# Mutating an antibody Fv against the surface composition regulator of Enterobacterales

The target was the surface composition regulator from Enterobacterales.

Target sequence: MVNFEKLIIQYGDQYTDFAASTIAFMESQQKAINADEVTKNMPKEKRQFFKERLVHYRHIYRPQQ

Starting Fv, numbered sequentially along each chain: VH: QVQLVQSGAEVKKPGSSVKVSCKASGYTFKDYKIHWVRQAPGQGLEWMGEINAVRGFTDYNQRFKGRVTITADESTSTAYMELSSLRSEDTAVYYCARGEPPPFQHLDIWGQGTLVTVSS VL: DIVMTQTPLSLSVTPGQPASISCRSSQSLELFLGFNQVHWYLQKPGQSPQLLIYETSKRYSGVPDRFSGSGSGTDFTLKISRVEAEDVGVYYCMQRSVFGATFGQGTKLEIK

Predicted starting complex, target first:
Amino acid sequence: MVNFEKLIIQYGDQYTDFAASTIAFMESQQKAINADEVTKNMPKEKRQFFKERLVHYRHIYRPQQ
Amino acid sequence: QVQLVQSGAEVKKPGSSVKVSCKASGYTFKDYKIHWVRQAPGQGLEWMGEINAVRGFTDYNQRFKGRVTITADESTSTAYMELSSLRSEDTAVYYCARGEPPPFQHLDIWGQGTLVTVSS
Amino acid sequence: DIVMTQTPLSLSVTPGQPASISCRSSQSLELFLGFNQVHWYLQKPGQSPQLLIYETSKRYSGVPDRFSGSGSGTDFTLKISRVEAEDVGVYYCMQRSVFGATFGQGTKLEIK
Repeated sequence: MVNFEKLIIQYGDQYTDFAASTIAFMESQQKAINADEVTKNMPKEKRQFFKERLVHYRHIYRPQQ
Repeated sequence: QVQLVQSGAEVKKPGSSVKVSCKASGYTFKDYKIHWVRQAPGQGLEWMGEINAVRGFTDYNQRFKGRVTITADESTSTAYMELSSLRSEDTAVYYCARGEPPPFQHLDIWGQGTLVTVSS
Repeated sequence: DIVMTQTPLSLSVTPGQPASISCRSSQSLELFLGFNQVHWYLQKPGQSPQLLIYETSKRYSGVPDRFSGSGSGTDFTLKISRVEAEDVGVYYCMQRSVFGATFGQGTKLEIK
């Protein structure tokens, strides 16, 4: 079981970016992951950065045409 | 046409610092990471650290104990590696390499290498 | 740190014969994410390293199909079905986890 929220809290911004990229990859492989739940459970100050990186990596791993 | 071009060879004295540049071309610089890997004469590859050009976000090999600083300039598509408090055992070829984003992060494009010689 | 251990450290192969290189990680590469994979590089004499195999088994663009990779857990293998003179060099495996990257020690391949 992967707990991205715990990793983000424990390891800070570098793991927030890592988590965003990994979540976008998991979504592209149709694995069970809830990005909204991860966002809600992280520190407020990291949410905007995480969302921006998530959009970026979603484009890389799962381009929408 | 994707390439990484590094600055030229350097000869340094113990206790000084060196800063090696790595200029990227042919791709969108901010979409990838730049890693730094060194190789001492007759030795294997040693990962030094990496940078994500967005926000200057870095990760370092703790073996260097804060002697390495990696930076990037997105406007010039250039990454830099600075190694301080040089010792003779820091004599090596220093490579930059482009890395895919997590989770895999393989290094698909490598620079030509920069020889740094540390001698008294 | 995750240690990557290669065996053998050197090998000498008659042209046309197969070669096999093993890489073992000191702990499972499935830390928190389940995606830790092994990548393989070749460094030919006097050259920069070049990517051969990524994500354990995927050949990089331009890599001949005589190169193949496999493995899971802690044990990974690179195979060359028929060694050619141009395959001479040092082969490295690599892992990259949330805690950093490590290379194996390298395996020097020579022609008999």

Every structure and every effect reported here came from computational prediction rather than measurement.

## Step 1

With P to N at VH position 103 and V to I at VL position 98, the predicted hold on the target was looser than that of the starting design, which was retained. VH P103 had rested against target T22 and F25, and VL V98 against target Y15 and F18. The variant could not be placed reliably. Losing a rigid, nonpolar proline may have hurt, although neither mutation was tested alone.

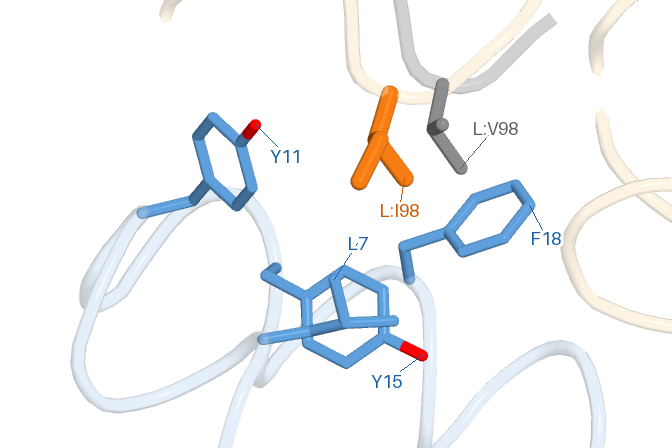
V to I at VL position 98 (old side chain gray, new orange), with target L7, Y11, Y15 and F18 in blue. Dashes in these pictures mark polar contacts in a single prediction; the text counts only contacts that most of the models share.

## Step 2

Combining F to W at VH position 57, P to L at VH position 101 and L to F at VL position 33 seemed to hurt predicted binding, and the set was dropped. Originally, VH F57 touched target D13 and Q14, and VL L33 touched target F4 and F18. VH P101 lay against target Y57 and made a backbone hydrogen bond to target Y61. Leucine may have loosened CDR-H3, but the new complex was too uncertain to show this.

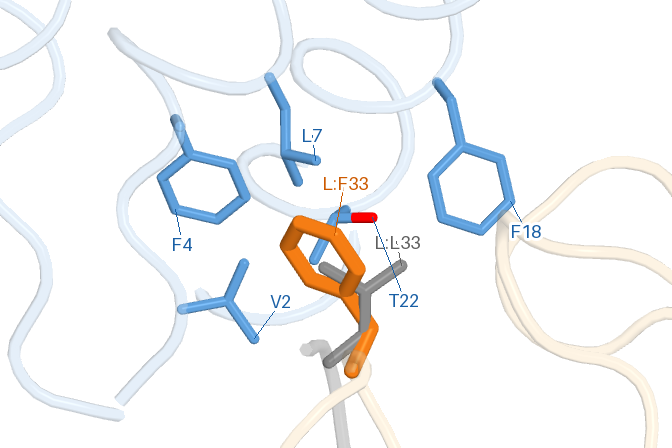
L to F at VL position 33, with target V2, F4, L7, F18 and T22.

## Step 3

For F to R at VH position 57 and F to Y at VH position 104, predicted binding was about steady, so the starting design stayed. VH R57 formed a salt bridge with target D13 but gave up the contact with target Q14, which VH D59 picked up. VH Y104 met target F25 as phenylalanine had, while VL F35 lost target K31. These gains and losses may have cancelled.

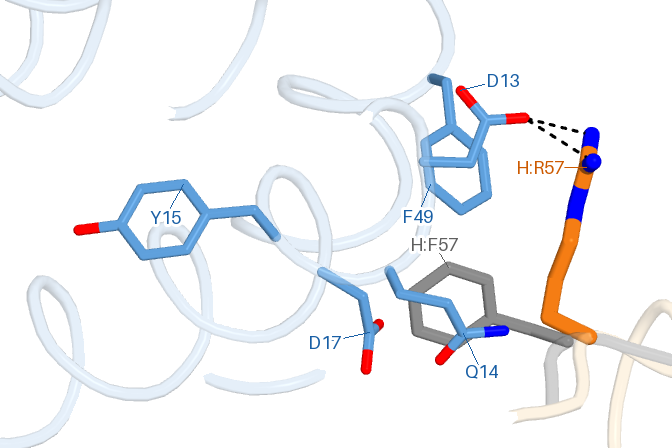
F to R at VH position 57, with target D13, Q14, Y15, D17 and F49.

## Step 4

With V to Q at VH position 54, L to F at VL position 33 and F to I at VL position 99, the binder was predicted to hold the target more firmly, and became the best design so far. Where valine had only rested against target R53, VH Q54 hydrogen-bonded to target R53 and H56. VL F33 kept target F4 and exchanged target F18 for V2 and M26, a nonpolar patch suited to a phenyl ring. VL I99 retained target Y11 and added Y15. Any of these may have outweighed a new close approach between the positive charges of VH R55 and target R53.

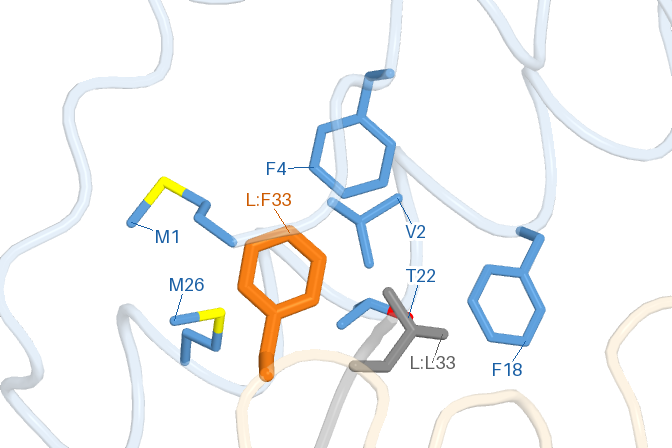
L to F at VL position 33, with target V2, F4, F18 and M26.

## Step 5

Together, P to Y at VH position 102, F to Y at VL position 32 and F to I at VL position 33 greatly reduced predicted affinity and were discarded. VH P102 had fitted against target F18 and S21, its backbone hydrogen-bonded to target S21 and Y61. The two VL rings had covered target V2, F4, F18 and M26. No dependable arrangement emerged, but tyrosine plausibly could not reproduce the proline's compact fit.

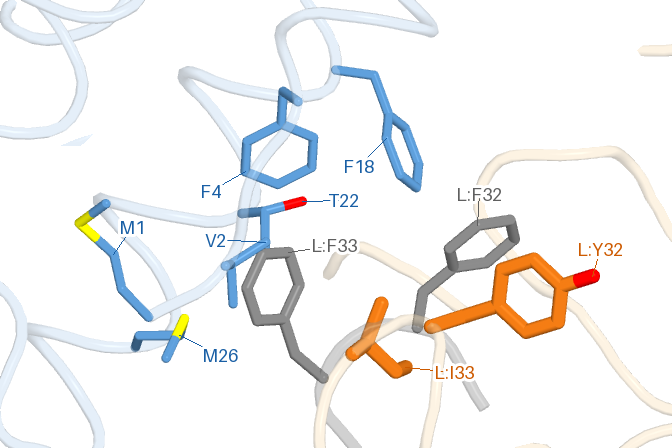
F to I at VL position 33 and F to Y at VL position 32, with target V2, F4, F18 and M26.

## Step 6

According to the structural model, Q to Y at VH position 54, Q to M at VH position 105 and V to I at VL position 98 decreased binding, and the set was not kept. VH Q54 had hydrogen-bonded to target R53 and H56, VH Q105 had touched target F18, and VL V98 had touched target Y15 and F18. The new contacts were uncertain, leaving the cause unresolved.

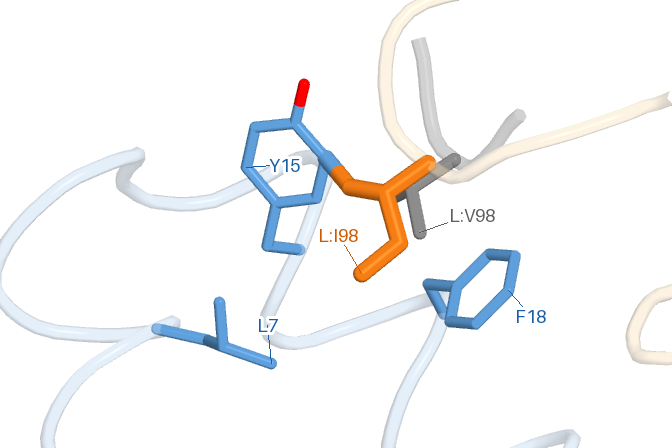
V to I at VL position 98, with target L7, Y15 and F18.

## Step 7

Judged against the best design so far, the variant with F to H at VH position 57 and P to W at VH position 103 had a far looser predicted hold and was set aside. VH F57 had contacted target D13, D17 and F49, and VH P103 had sat against target T22 and F25. Tryptophan may have been too bulky for the proline's site, though no trustworthy geometry was available to confirm it.

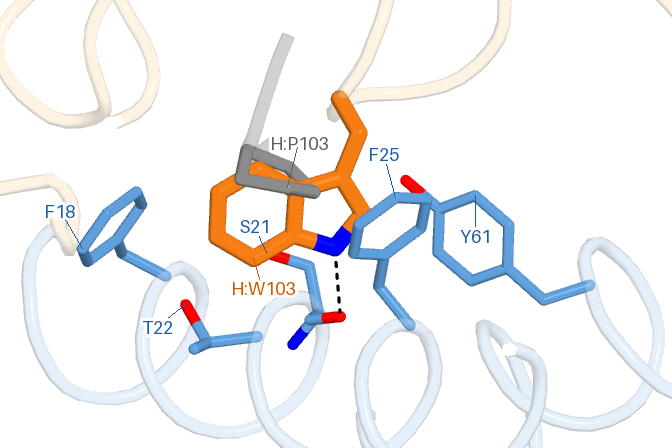
P to W at VH position 103, with target F18, S21, T22, F25 and Y61.

## Step 8

Changing Y to H at VH position 32 and N to F at VH position 52 seemed to hurt modelled binding, and neither was kept. VH position 32 had no persistent target contact with either residue. VH N52 had hydrogen-bonded to target Y57, whereas phenylalanine, which lacks a polar group, merely leaned on it. That lost bond was the likelier explanation.

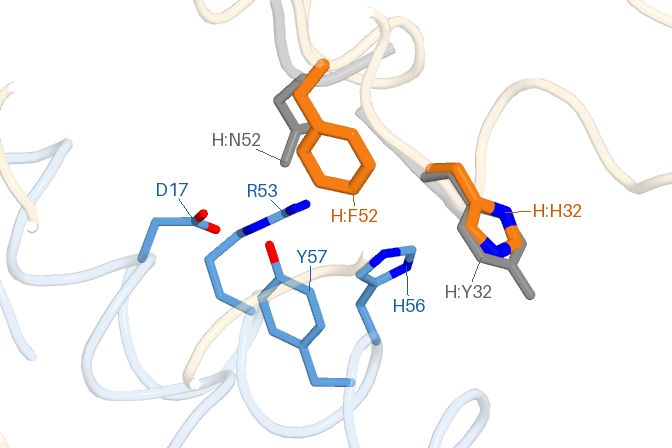
N to F at VH position 52 and Y to H at VH position 32, with target D17, R53, H56 and Y57.

## Step 9

For F to W at VH position 57 and V to W at VL position 98, predicted binding improved, and both were carried forward. VH W57 kept target D13, D17 and F49 and added Q14. VL W98 extended from target Y15 and F18 to Y11 and Q14, while VL F32 gained target Y15. The broad indole rings probably covered this helical face more fully, offsetting a lost salt bridge between VH R55 and target E52 and a lost backbone hydrogen bond between VH T58 and target Q14.

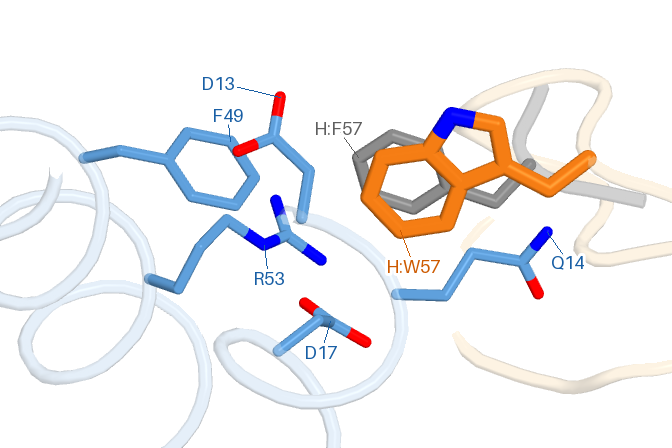
F to W at VH position 57, with target D13, Q14, D17, F49 and R53.

## Step 10

With Q to Y at VH position 54 and I to F at VL position 99, the binder was predicted to hold the target much less firmly, and the pair was rejected. VH Y54 lay against target R53 without the glutamine's hydrogen bond. VL I99 had by then only grazed target Q14, and VL F99 found no lasting partner. VH Q105 also lost target F18. These modest changes did not fully explain so large a drop.

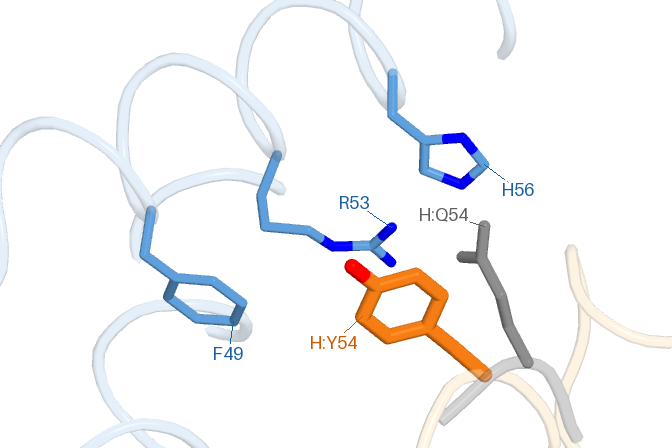
Q to Y at VH position 54, with target F49, R53 and H56.

## Step 11

The mutations P to D at VH position 102 and F to L at VL position 33 sharply reduced computed affinity and were dropped. VH P102 had engaged target F18, S21 and Y61, and VL F33 had covered target V2, I23 and M26. The variant's placement was unreliable, but burying a carboxylate beside target F18 would probably be costly, as would losing the proline's constraint on the loop.

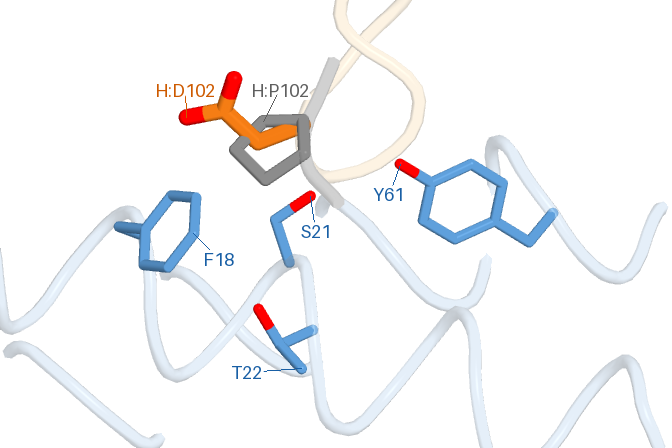
P to D at VH position 102, with target F18, S21, T22 and Y61.

## Step 12

According to the structural model, Q to Y at VH position 54, P to L at VH position 101 and W to P at VL position 98 greatly decreased binding, so the best design so far stood. The replaced residues had supplied hydrogen bonds to target R53 and Y61 and, through VL W98, broad contact with target Y11, Q14, Y15 and F18. Proline could hardly have covered the same surface, although the new interface remained undefined.

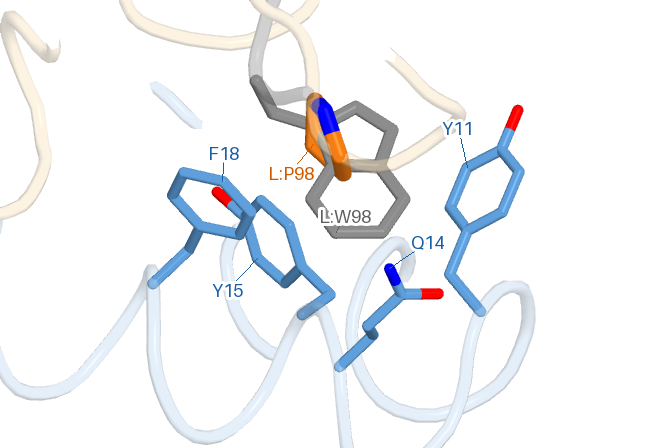
W to P at VL position 98, with target Y11, Q14, Y15 and F18.

## Step 13

Judged against the best design so far, a VL variant with E to V at position 30, W to P at position 98 and I to F at position 99 had a far looser predicted hold and was discarded. It settled into no clear binding mode. Of the replaced residues, only VL W98 had made substantial target contact, so its loss was a plausible but unproven cause.

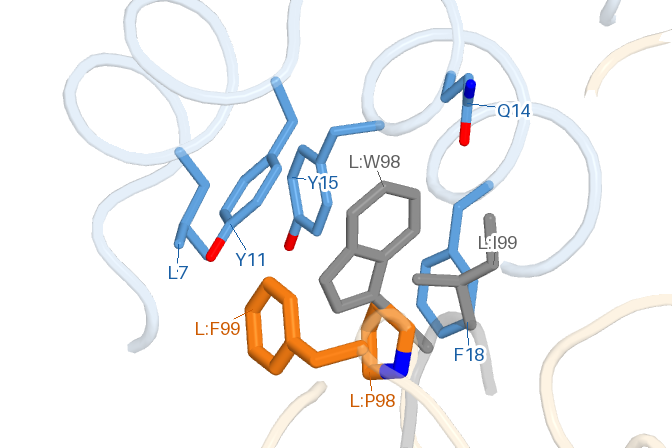
W to P at VL position 98 and I to F at VL position 99, with target L7, Y11, Q14, Y15 and F18.

## Step 14

Changing P to Q at VH position 102 and L to D at VL position 31 seemed to hurt predicted binding badly, and neither was retained. The new contacts could not be established. VL L31 had only brushed target F18, whereas VH P102 had gripped target F18, S21 and Y61. Aromatic, acidic and neutral polar replacements had all accompanied large losses, suggesting that the proline's shape mattered.

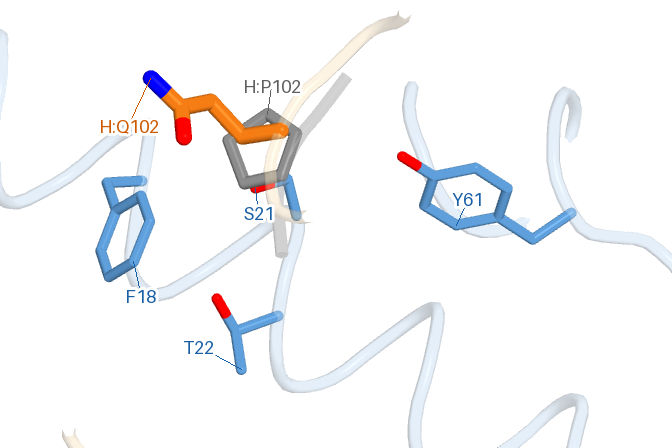
P to Q at VH position 102, with target F18, S21, T22 and Y61.

## Step 15

For N to K at VH position 52 and Q to Y at VH position 54, predicted binding improved, giving a new best design so far. VH N52 had by then only skimmed target D17 and Y57. The longer, positively charged VH K52 formed a salt bridge with the former and a hydrogen bond with the latter, despite lying near target R53. VH Y54 traded a hydrogen bond for packing against target F49 and R53.

VH R55 also left target R53 and paired with target D13, and VH D31 hydrogen-bonded to target H56, while VH P101 lost target Y57. Because VH Y54 had previously appeared only in poorer variants, the gain may have depended on the lysine or on the pair together.

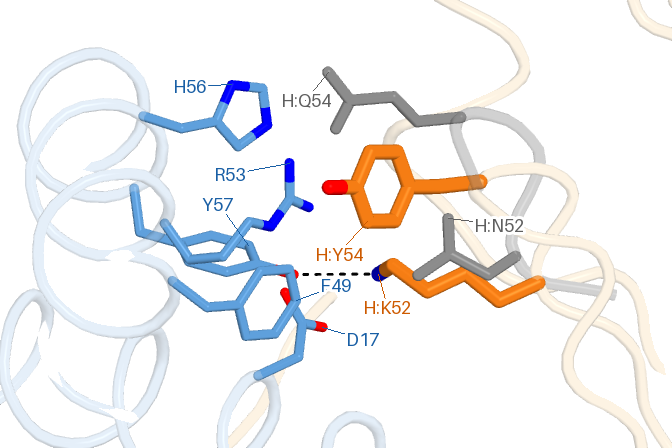
N to K at VH position 52 and Q to Y at VH position 54, with target D17, F49, R53, H56 and Y57.

## Step 16

With E to V at VL position 30 and I to F at VL position 99, the modelled binder held the target much less firmly, and both were dropped. VL position 30 made no stable contact either way. VL F99 reached target Y11, whereas isoleucine had grazed target Q14. Elsewhere, VH K52 lost its salt bridge with target D17, and VL F32 shifted from target F18 to V2 and F4, suggesting an indirect penalty.

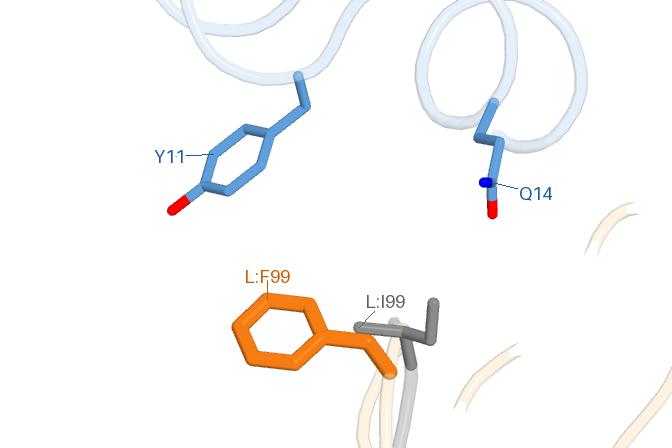
I to F at VL position 99, with target Y11 and Q14.

## Step 17

The mutations L to D at VL position 31 and I to F at VL position 99 reduced predicted affinity and were not kept. VL D31 brought a charge into slight contact with target F18, where leucine had made no consistent contact. VL F99 again met target Y11, while VL F32 lost target Y15 and F18 and gained F4. Poorer coverage of that aromatic pair may have caused the decline.

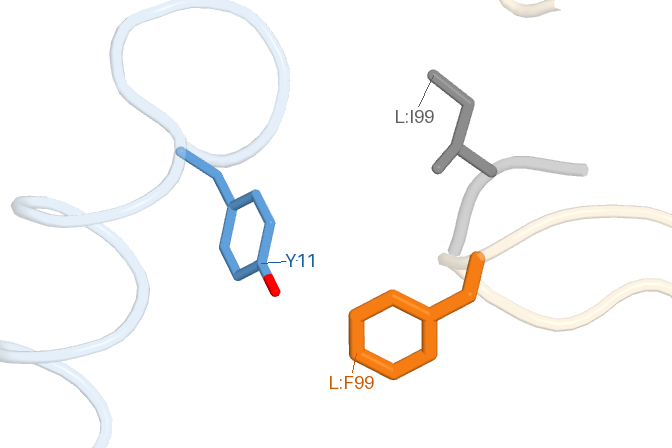
I to F at VL position 99, with target Y11 and the old binder superimposed on the new pose.

## The final design and what the predictions favored

The design from step 15 was the best overall. Its predicted binding was far better than that of the starting design, and its interface was modelled with moderate confidence. It carried the new residues K52, Y54 and W57 in VH and F33, W98 and I99 in VL.

Final sequence: VH: QVQLVQSGAEVKKPGSSVKVSCKASGYTFKDYKIHWVRQAPGQGLEWMGEIKAYRGWTDYNQRFKGRVTITADESTSTAYMELSSLRSEDTAVYYCARGEPPPFQHLDIWGQGTLVTVSS VL: DIVMTQTPLSLSVTPGQPASISCRSSQSLELFFGFNQVHWYLQKPGQSPQLLIYETSKRYSGVPDRFSGSGSGTDFTLKISRVEAEDVGVYYCMQRSWIGATFGQGTKLEIK

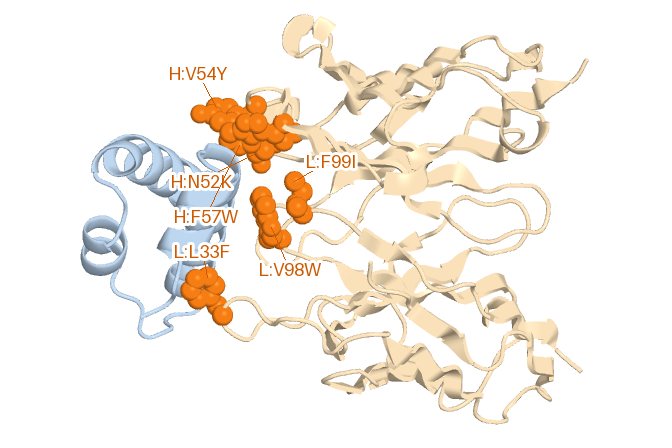
The whole final complex, with the target pale blue, the binder pale orange and side chains that differ from the start as orange spheres.

The predictions favored a compact, proline-rich CDR-H3, with VH P102, P103 and F104 against target F18, S21, T22 and F25, and backbone hydrogen bonds to target S21 and Y61. Around it, they favored large aromatic side chains: VL W98 across target Y11, Q14, Y15 and F18, VL F32, F33 and F35 over the adjoining nonpolar surface, and VH Y54 and W57 beside target F49. Positive charge from VH K52 and R55 suited target D17 and D13.

Because mutations always came in groups, these preferences remained inferences about combinations. Within that limit, the predictions argued against replacing the VH prolines at positions 101 to 103, removing the polar group at VH position 52, placing isoleucine or proline at VL position 98, introducing aspartate at VL position 31, and restoring phenylalanine at VL position 99.